How do you get a small protein to grip a patch of oily side chains with charges around its rim? That is the problem at this site on diadenosine tetraphosphate (Ap4A) hydrolase, where helices and strands form the surface facing our minibinder. Everything I say about binding, structures and outcomes alike, is computed rather than measured.

Here is the target: MDRLWAPWRAKYIESFSNEESKGKECLFCEKAKSNDDEKNLVLFRGETCYIIMNLFPYNSGHIMVVPYKHTSSFSSLTEEEMLELMKVIKKGISALEIALKPHGFNIGANLGRVSGAGIEDHIHFHIVPRWNGDTNFMPVISETKVISELLSDTYKKIKSALEKVSD

Here is the starting binder: DSNRIEILSKNEIFVVLKRGNIKYMRLLDKGKVVLQMIVRYDEDGEVESIEIIEYSKDGVPGF

Predicted starting complex, target first:
């Protein structure tokens, strides 16, 4: 088990400590129900899934597409839910191409084995932009203020790009 | 056995193909595959892996 996973997990849990919510609530369900999309980094809301920006990105513009259905099982998604999921993944990719102009993407789902504060029970799909010659390194989170400002700028760029794709 | 072709709009088609323990789901735009999801099932019928392939603006010709 790599110790680096604990630092960003601990920081993520800390952001919830003032709400009396502890470890058992699903973060993706809470973000889906929230009314403050900018604060919660929610970029787009479809009928059955939504796009959220990763709070601790490994690369600029790391986003996730998340079904509203709280399930760990891909098989519990209907084919209509899978279709919208694919459309929203494509929408997210198109927005990232406009906003950040990456050279490519890594796209994948978390299936099993990952443990955490309810996240492993809620299937989600990662879209990670890639540039030629980049190093896929886990970023050091010791510069919290700088990271926060970069996240806000990146959020606004992607949000604006999504409006161009949707409209 | 549940292959499916659904016309979503004039240029947009959704295709589901099932071959053995693999399900292919494809979005086509103007006859070219622009996104594919490949779901592999193990012998117990549980999802073993999901691969998602995004094709460039040129796409891959459809099936």

Each round makes substitutions in the best binder so far, which I call the incumbent.

## Round 1

We begin with Arg4 to Lys and Met25 to Ser. Arg4, on the binder's first strand, forms a salt bridge with target Glu79; Met25, on the third, rests against target Phe74, Met82 and Met86.

With these substitutions, the binder's predicted hold is essentially unchanged, and the incumbent stays. Lys4 only grazes Glu79, and Ser25 keeps just Met86. New packing by binder Phe14 and Met37 may compensate.

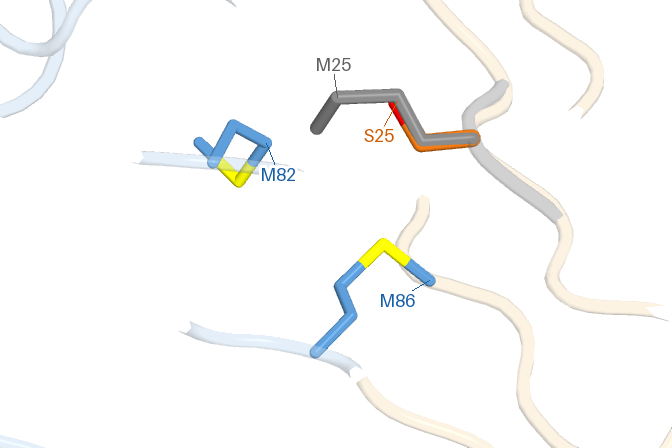
Met25 to Ser, with the old binder laid onto the new pose, the old side chain gray, the new one orange, and target Met82 and Met86 blue. Only one of the repeated predictions is pictured each time, with dashes for its possible hydrogen bonds; the description keeps to bonds found in a majority of the models.

## Round 2

Next is Val39 to Gly, on the fourth strand, where valine touches target Phe74.

After this substitution, predicted affinity is lower. No reliable pose emerges, so I can only infer that glycine gives up nonpolar contact and makes the strand floppier.

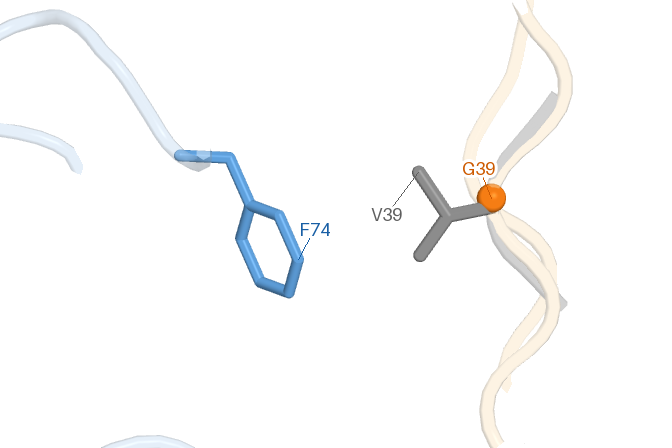
Val39 to Gly near target Phe74, with the variant laid onto the earlier pose.

## Round 3

Now take Asn3 to Lys, Glu6 to Arg and Met25 to Leu. Asn3 and Glu6, on the first strand, have no steady partners; Met25 meets target Phe74, Met82 and Met86.

This set renders the binder far more potent in predicted binding and becomes the incumbent. Arg6 forms a salt bridge with target Glu80, Leu25 keeps methionine's partners, and Lys3 stays unengaged. Reversing a charge near an acid plausibly helps, but we cannot divide the credit.

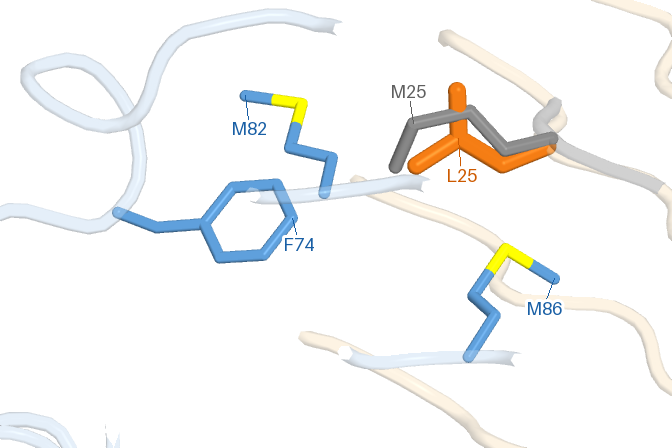
Met25 to Leu beside target Phe74, Met82 and Met86, with the old binder laid onto the new pose.

## Round 4

Consider Met37 to Tyr. This fourth-strand methionine nestles among target Phe74, Leu85, Met86 and Phe125.

The variant is predicted to underperform the incumbent by a wide margin. It has no trustworthy pose; a rigid ring with a polar tip probably fits poorly where a flexible, oily chain sat.

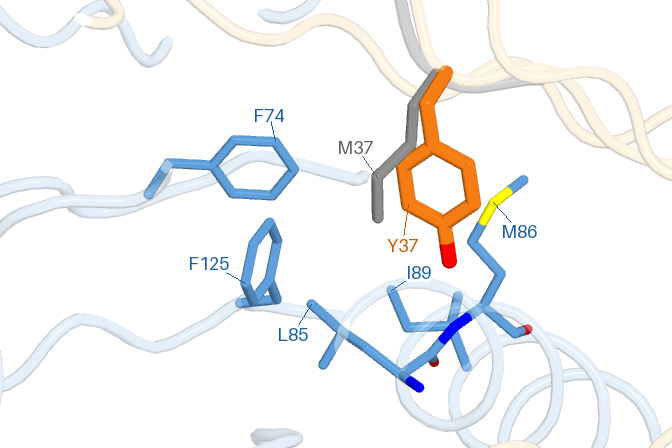
Met37 to Tyr, laid onto the earlier pose, among target Phe74, Leu85, Met86, Ile89 and Phe125.

## Round 5

We combine Leu25 to Ile, Ile50 to Trp and Ile53 to Lys. Leu25 touches target Phe74, Met82 and Met86. On the fifth strand, Ile50 meets target Phe74, Ala109 and Leu111, while Ile53 has no steady contact.

My read of the prediction: probably a large loss in affinity. No dependable pose results. I suspect crowding by tryptophan, though either companion could contribute.

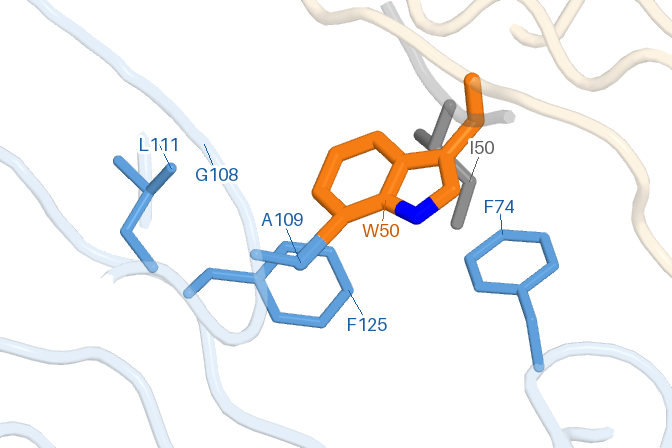
Ile50 to Trp near target Phe74, Ala109, Leu111 and Phe125.

## Round 6

Here is Leu25 to Trp alone, replacing the leucine against target Phe74, Met82 and Met86.

In this mutant, predicted binding is enhanced, and we carry it forward. Trp25 lies against target Glu79, Met82 and Met86, while binder Met37 picks up target Met82 and binder Ile52 reaches target Gly108. The broad ring likely covers the helix more fully.

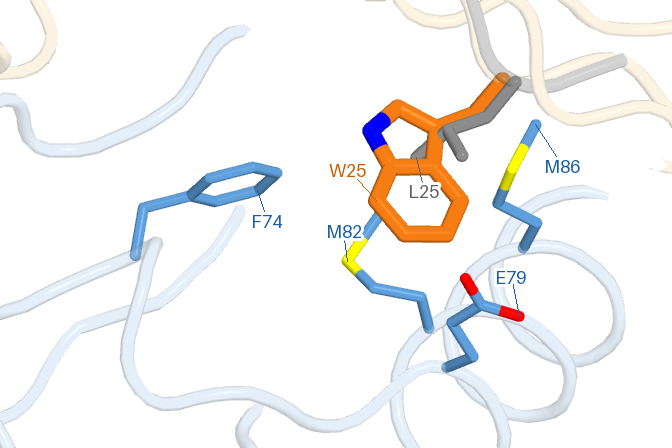
Leu25 to Trp beside target Phe74, Glu79, Met82 and Met86.

## Round 7

We pair Ile13 to Glu with Glu54 to Pro. Ile13, on the second strand, has no steady partner. Glu54, on the fifth, bridges to target Lys90 and touches target Ile93, but sits near the target's like-charged Glu97.

With this pair, the modelled hold tightens, giving a new incumbent. Glu13 remains unengaged, Pro54 contacts target Ile93 and Ile107, and binder Val34 meets target Lys90. Less repulsion and added packing may outweigh the lost bridge, though neither substitution is isolated.

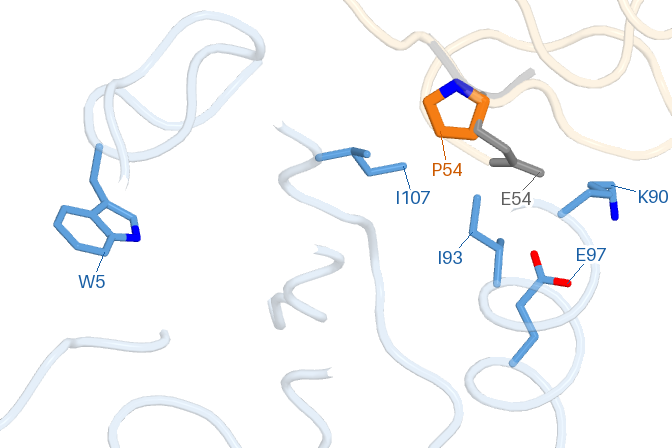
Glu54 to Pro near target Lys90, Ile93, Glu97 and Ile107.

## Round 8

Now try Phe14 to Leu. This second-strand ring leans on target Leu83 and Met86.

After the substitution, computed affinity is lower. Leu14 touches target Met82 and Leu83 but leaves Met86, and binder Arg4, Arg6 and Leu8 lose their partners. The ring's shape may help seat the neighboring strand.

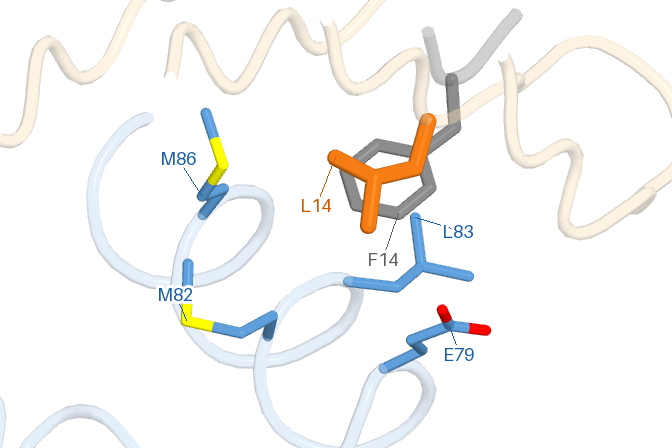
Phe14 to Leu beside target Glu79, Met82, Leu83 and Met86.

## Round 9

Take Phe14 to Ile, Tyr41 to Asn and Val47 to Met. Phe14 contacts target Leu83 and Met86, fourth-strand Tyr41 brushes target Phe74 and Ser75, and loop residue Val47 meets target Phe74 and Leu111.

These render the binder far less potent in predicted binding. Ile14 keeps the ring's partners, but Asn41 disengages, Met47 only skims Leu111, and the first strand's contacts disappear again. That fits a seating role for Phe14, although the blame may be shared.

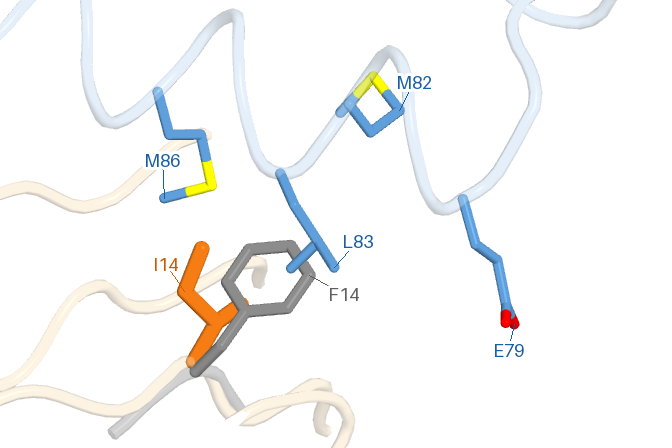
Phe14 to Ile beside target Glu79, Met82, Leu83 and Met86.

## Round 10

Next comes Leu8 to Ile, on the first strand, where leucine touches target Leu83.

In predicted standing, it roughly matches the incumbent, which we keep. Ile8 has no steady contact, and the pose shifts, breaking the Arg4 and Arg6 bridges. Binder Ser9 now hydrogen-bonds to target Glu79, and binder Glu13 engages target Leu83 and Lys87, perhaps balancing the losses.

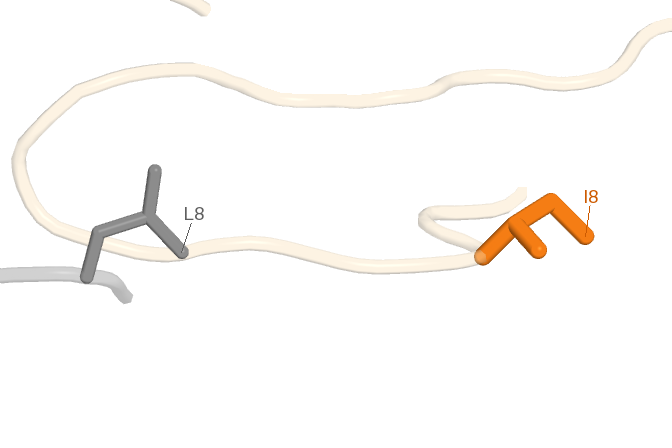
Leu8 to Ile, with the old binder laid onto the new pose.

## Round 11

At the binder's tail we try Phe63 to Glu. The ring just grazes target Gly104 and Phe105.

My read: probably no real difference in predicted affinity, so the incumbent stays. Glu63 finds no steady partner, and so faint a contact presumably offered little to lose.

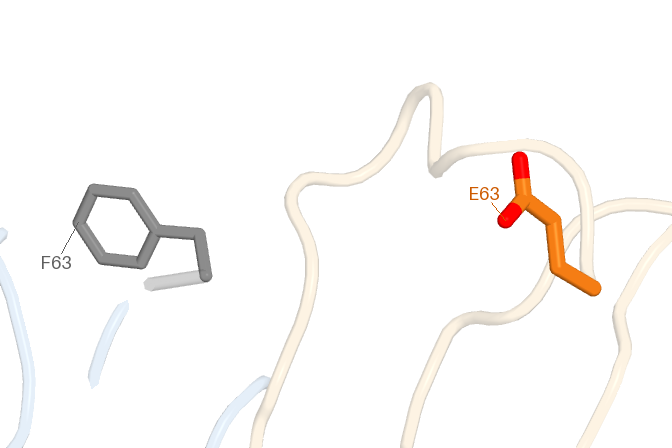
Phe63 to Glu, with the old binder laid onto the new pose.

## Round 12

We combine Phe14 to Leu, Trp25 to Leu and Glu51 to Val. Together the rings cover target Glu79, Met82, Leu83 and Met86; fifth-strand Glu51 has no steady contact.

In this mutant, predicted binding is greatly diminished. Leu14 retains only Leu83, Leu25 keeps Met82 and Met86, and Val51 stays unengaged. Each leucine has separately ranked below its aromatic counterpart, so thinner helix coverage is a reasonable explanation.

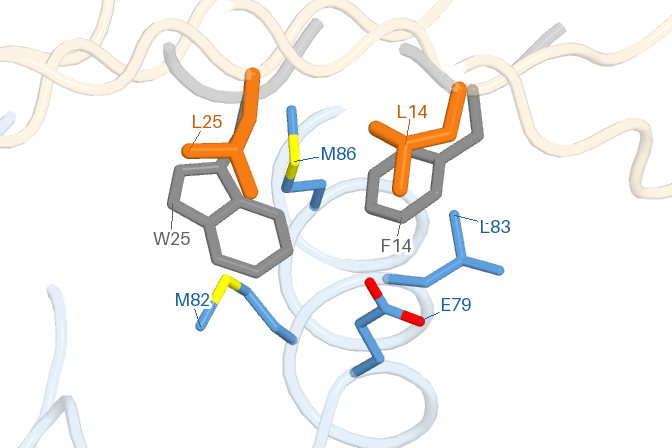
Phe14 to Leu and Trp25 to Leu beside target Glu79, Met82, Leu83 and Met86.

## Round 13

Consider Gln36 to Trp, on the fourth strand, where glutamine lightly brushes target Met86.

With tryptophan, the predicted hold loosens. Trp36 makes no steady contact, and the pose shifts, exchanging partners much as in round 10. That exchange came without a clear cost, so the contacts don't explain this result.

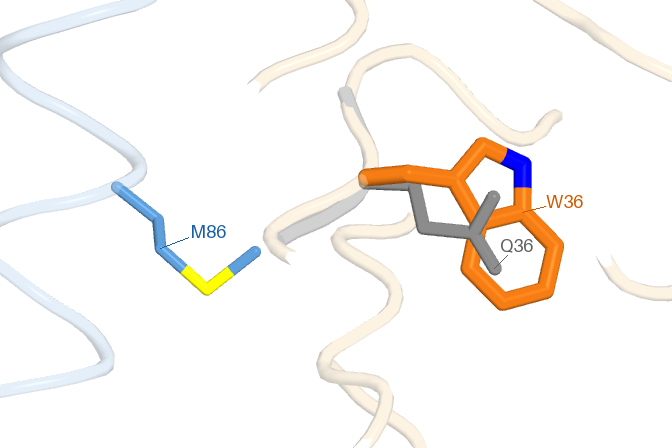
Gln36 to Trp near target Met86.

## Round 14

Now take Arg6 to Met, Ile52 to Glu and Phe63 to Leu. Arg6 pairs with target Glu80, fifth-strand Ile52 sits against target Ile107 and Phe125, and Phe63 skims target Gly104 and Phe105.

After these substitutions, expected affinity is far lower. The pose shifts, Met6 and Leu63 lack steady partners, and Glu52 scarcely reaches target Asn106 and Ile107. Putting a charge against an oily surface is my leading suspect, though it is not tested alone.

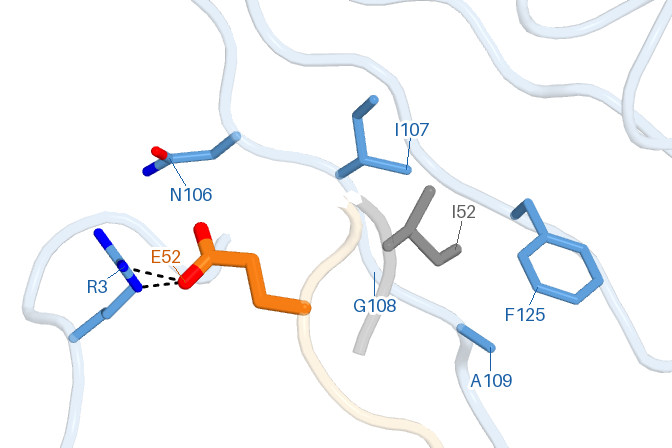
Ile52 to Glu near target Asn106, Ile107 and Phe125.

## Round 15

Here are Arg26 to His, Leu27 to Ser and Glu51 to Asp. On the third strand, Arg26 grazes target Met86 and Leu27 presses on target Met86 and Lys87; Glu51 has no steady partner.

The set renders the binder far less potent in modelled binding. His26 still grazes Met86, Ser27 loses Lys87, and Asp51 stays unengaged, while a shifted pose sheds the first strand's contacts. Losing leucine's nonpolar bulk may contribute.

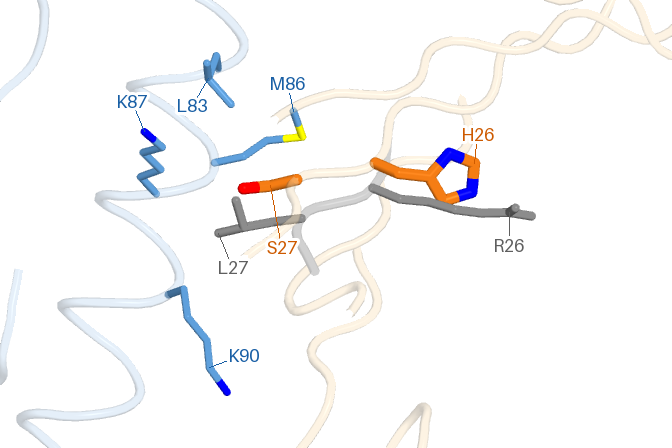
Leu27 to Ser and Arg26 to His beside target Leu83, Met86, Lys87 and Lys90.

## Round 16

We try Arg4 to Leu, Tyr41 to Phe and Ile52 to Met. Arg4 bridges to target Glu79, Tyr41 brushes target Phe74 and Ser75, and Ile52 meets target Ile107 and Phe125.

This set is predicted to underperform the incumbent. Leu4 loses the bridge, Phe41 only skims Ser75, and Met52 adds target Ile89. Binder Lys23 and Trp25 make new polar contacts with target Glu79, so the cause is unclear.

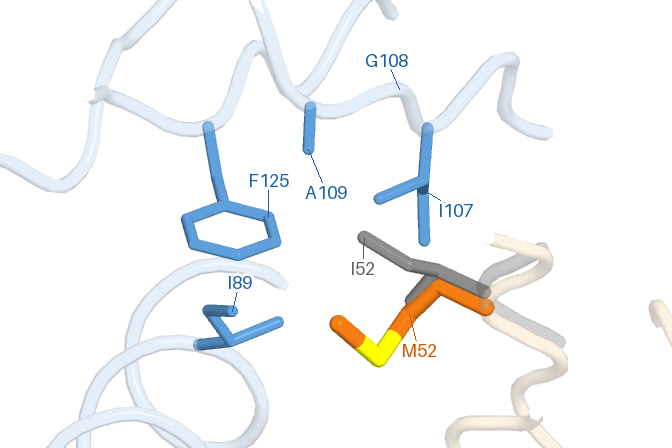
Ile52 to Met near target Ile89, Ile107 and Phe125.

## What this target wants

The overall best is the round 7 design, predicted to bind far better than the start. It carries Asn3 to Lys, Glu6 to Arg, Ile13 to Glu, Met25 to Trp and Glu54 to Pro.

Here is its sequence: DSKRIRILSKNEEFVVLKRGNIKYWRLLDKGKVVLQMIVRYDEDGEVESIEIIPYSKDGVPGF

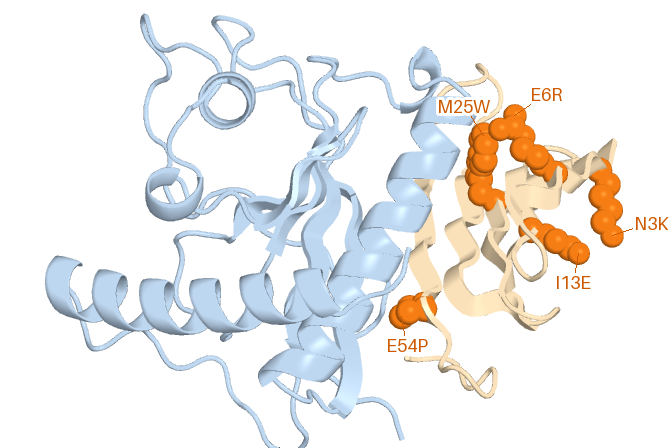
The whole final complex, with the target pale blue, the binder pale orange, and side chains that differ from the start as orange spheres.

The predictions favor aromatic rings at binder positions 14 and 25, backed by Leu27 and Leu35, along the target helix bearing Met82, Leu83 and Met86. Around target Phe74, they favor moderate nonpolar side chains: the binder's flexible Met37, with Val39, Val47 and Ile50. Binder Ile52 and Pro54 extend that surface to target Phe125, Ile107 and Ile93.

At the rim, binder Arg4, Arg6 and Glu12 complement target Glu79, Glu80 and Lys87, although other polar pairings can apparently stand in.

The predictions argue against leucine at binder position 14, tryptophan at 36, tyrosine at 37 and glycine at 39. With less certainty, because these come in combinations, they also discourage great bulk at 50, a charge at 52 and a small polar residue at 27.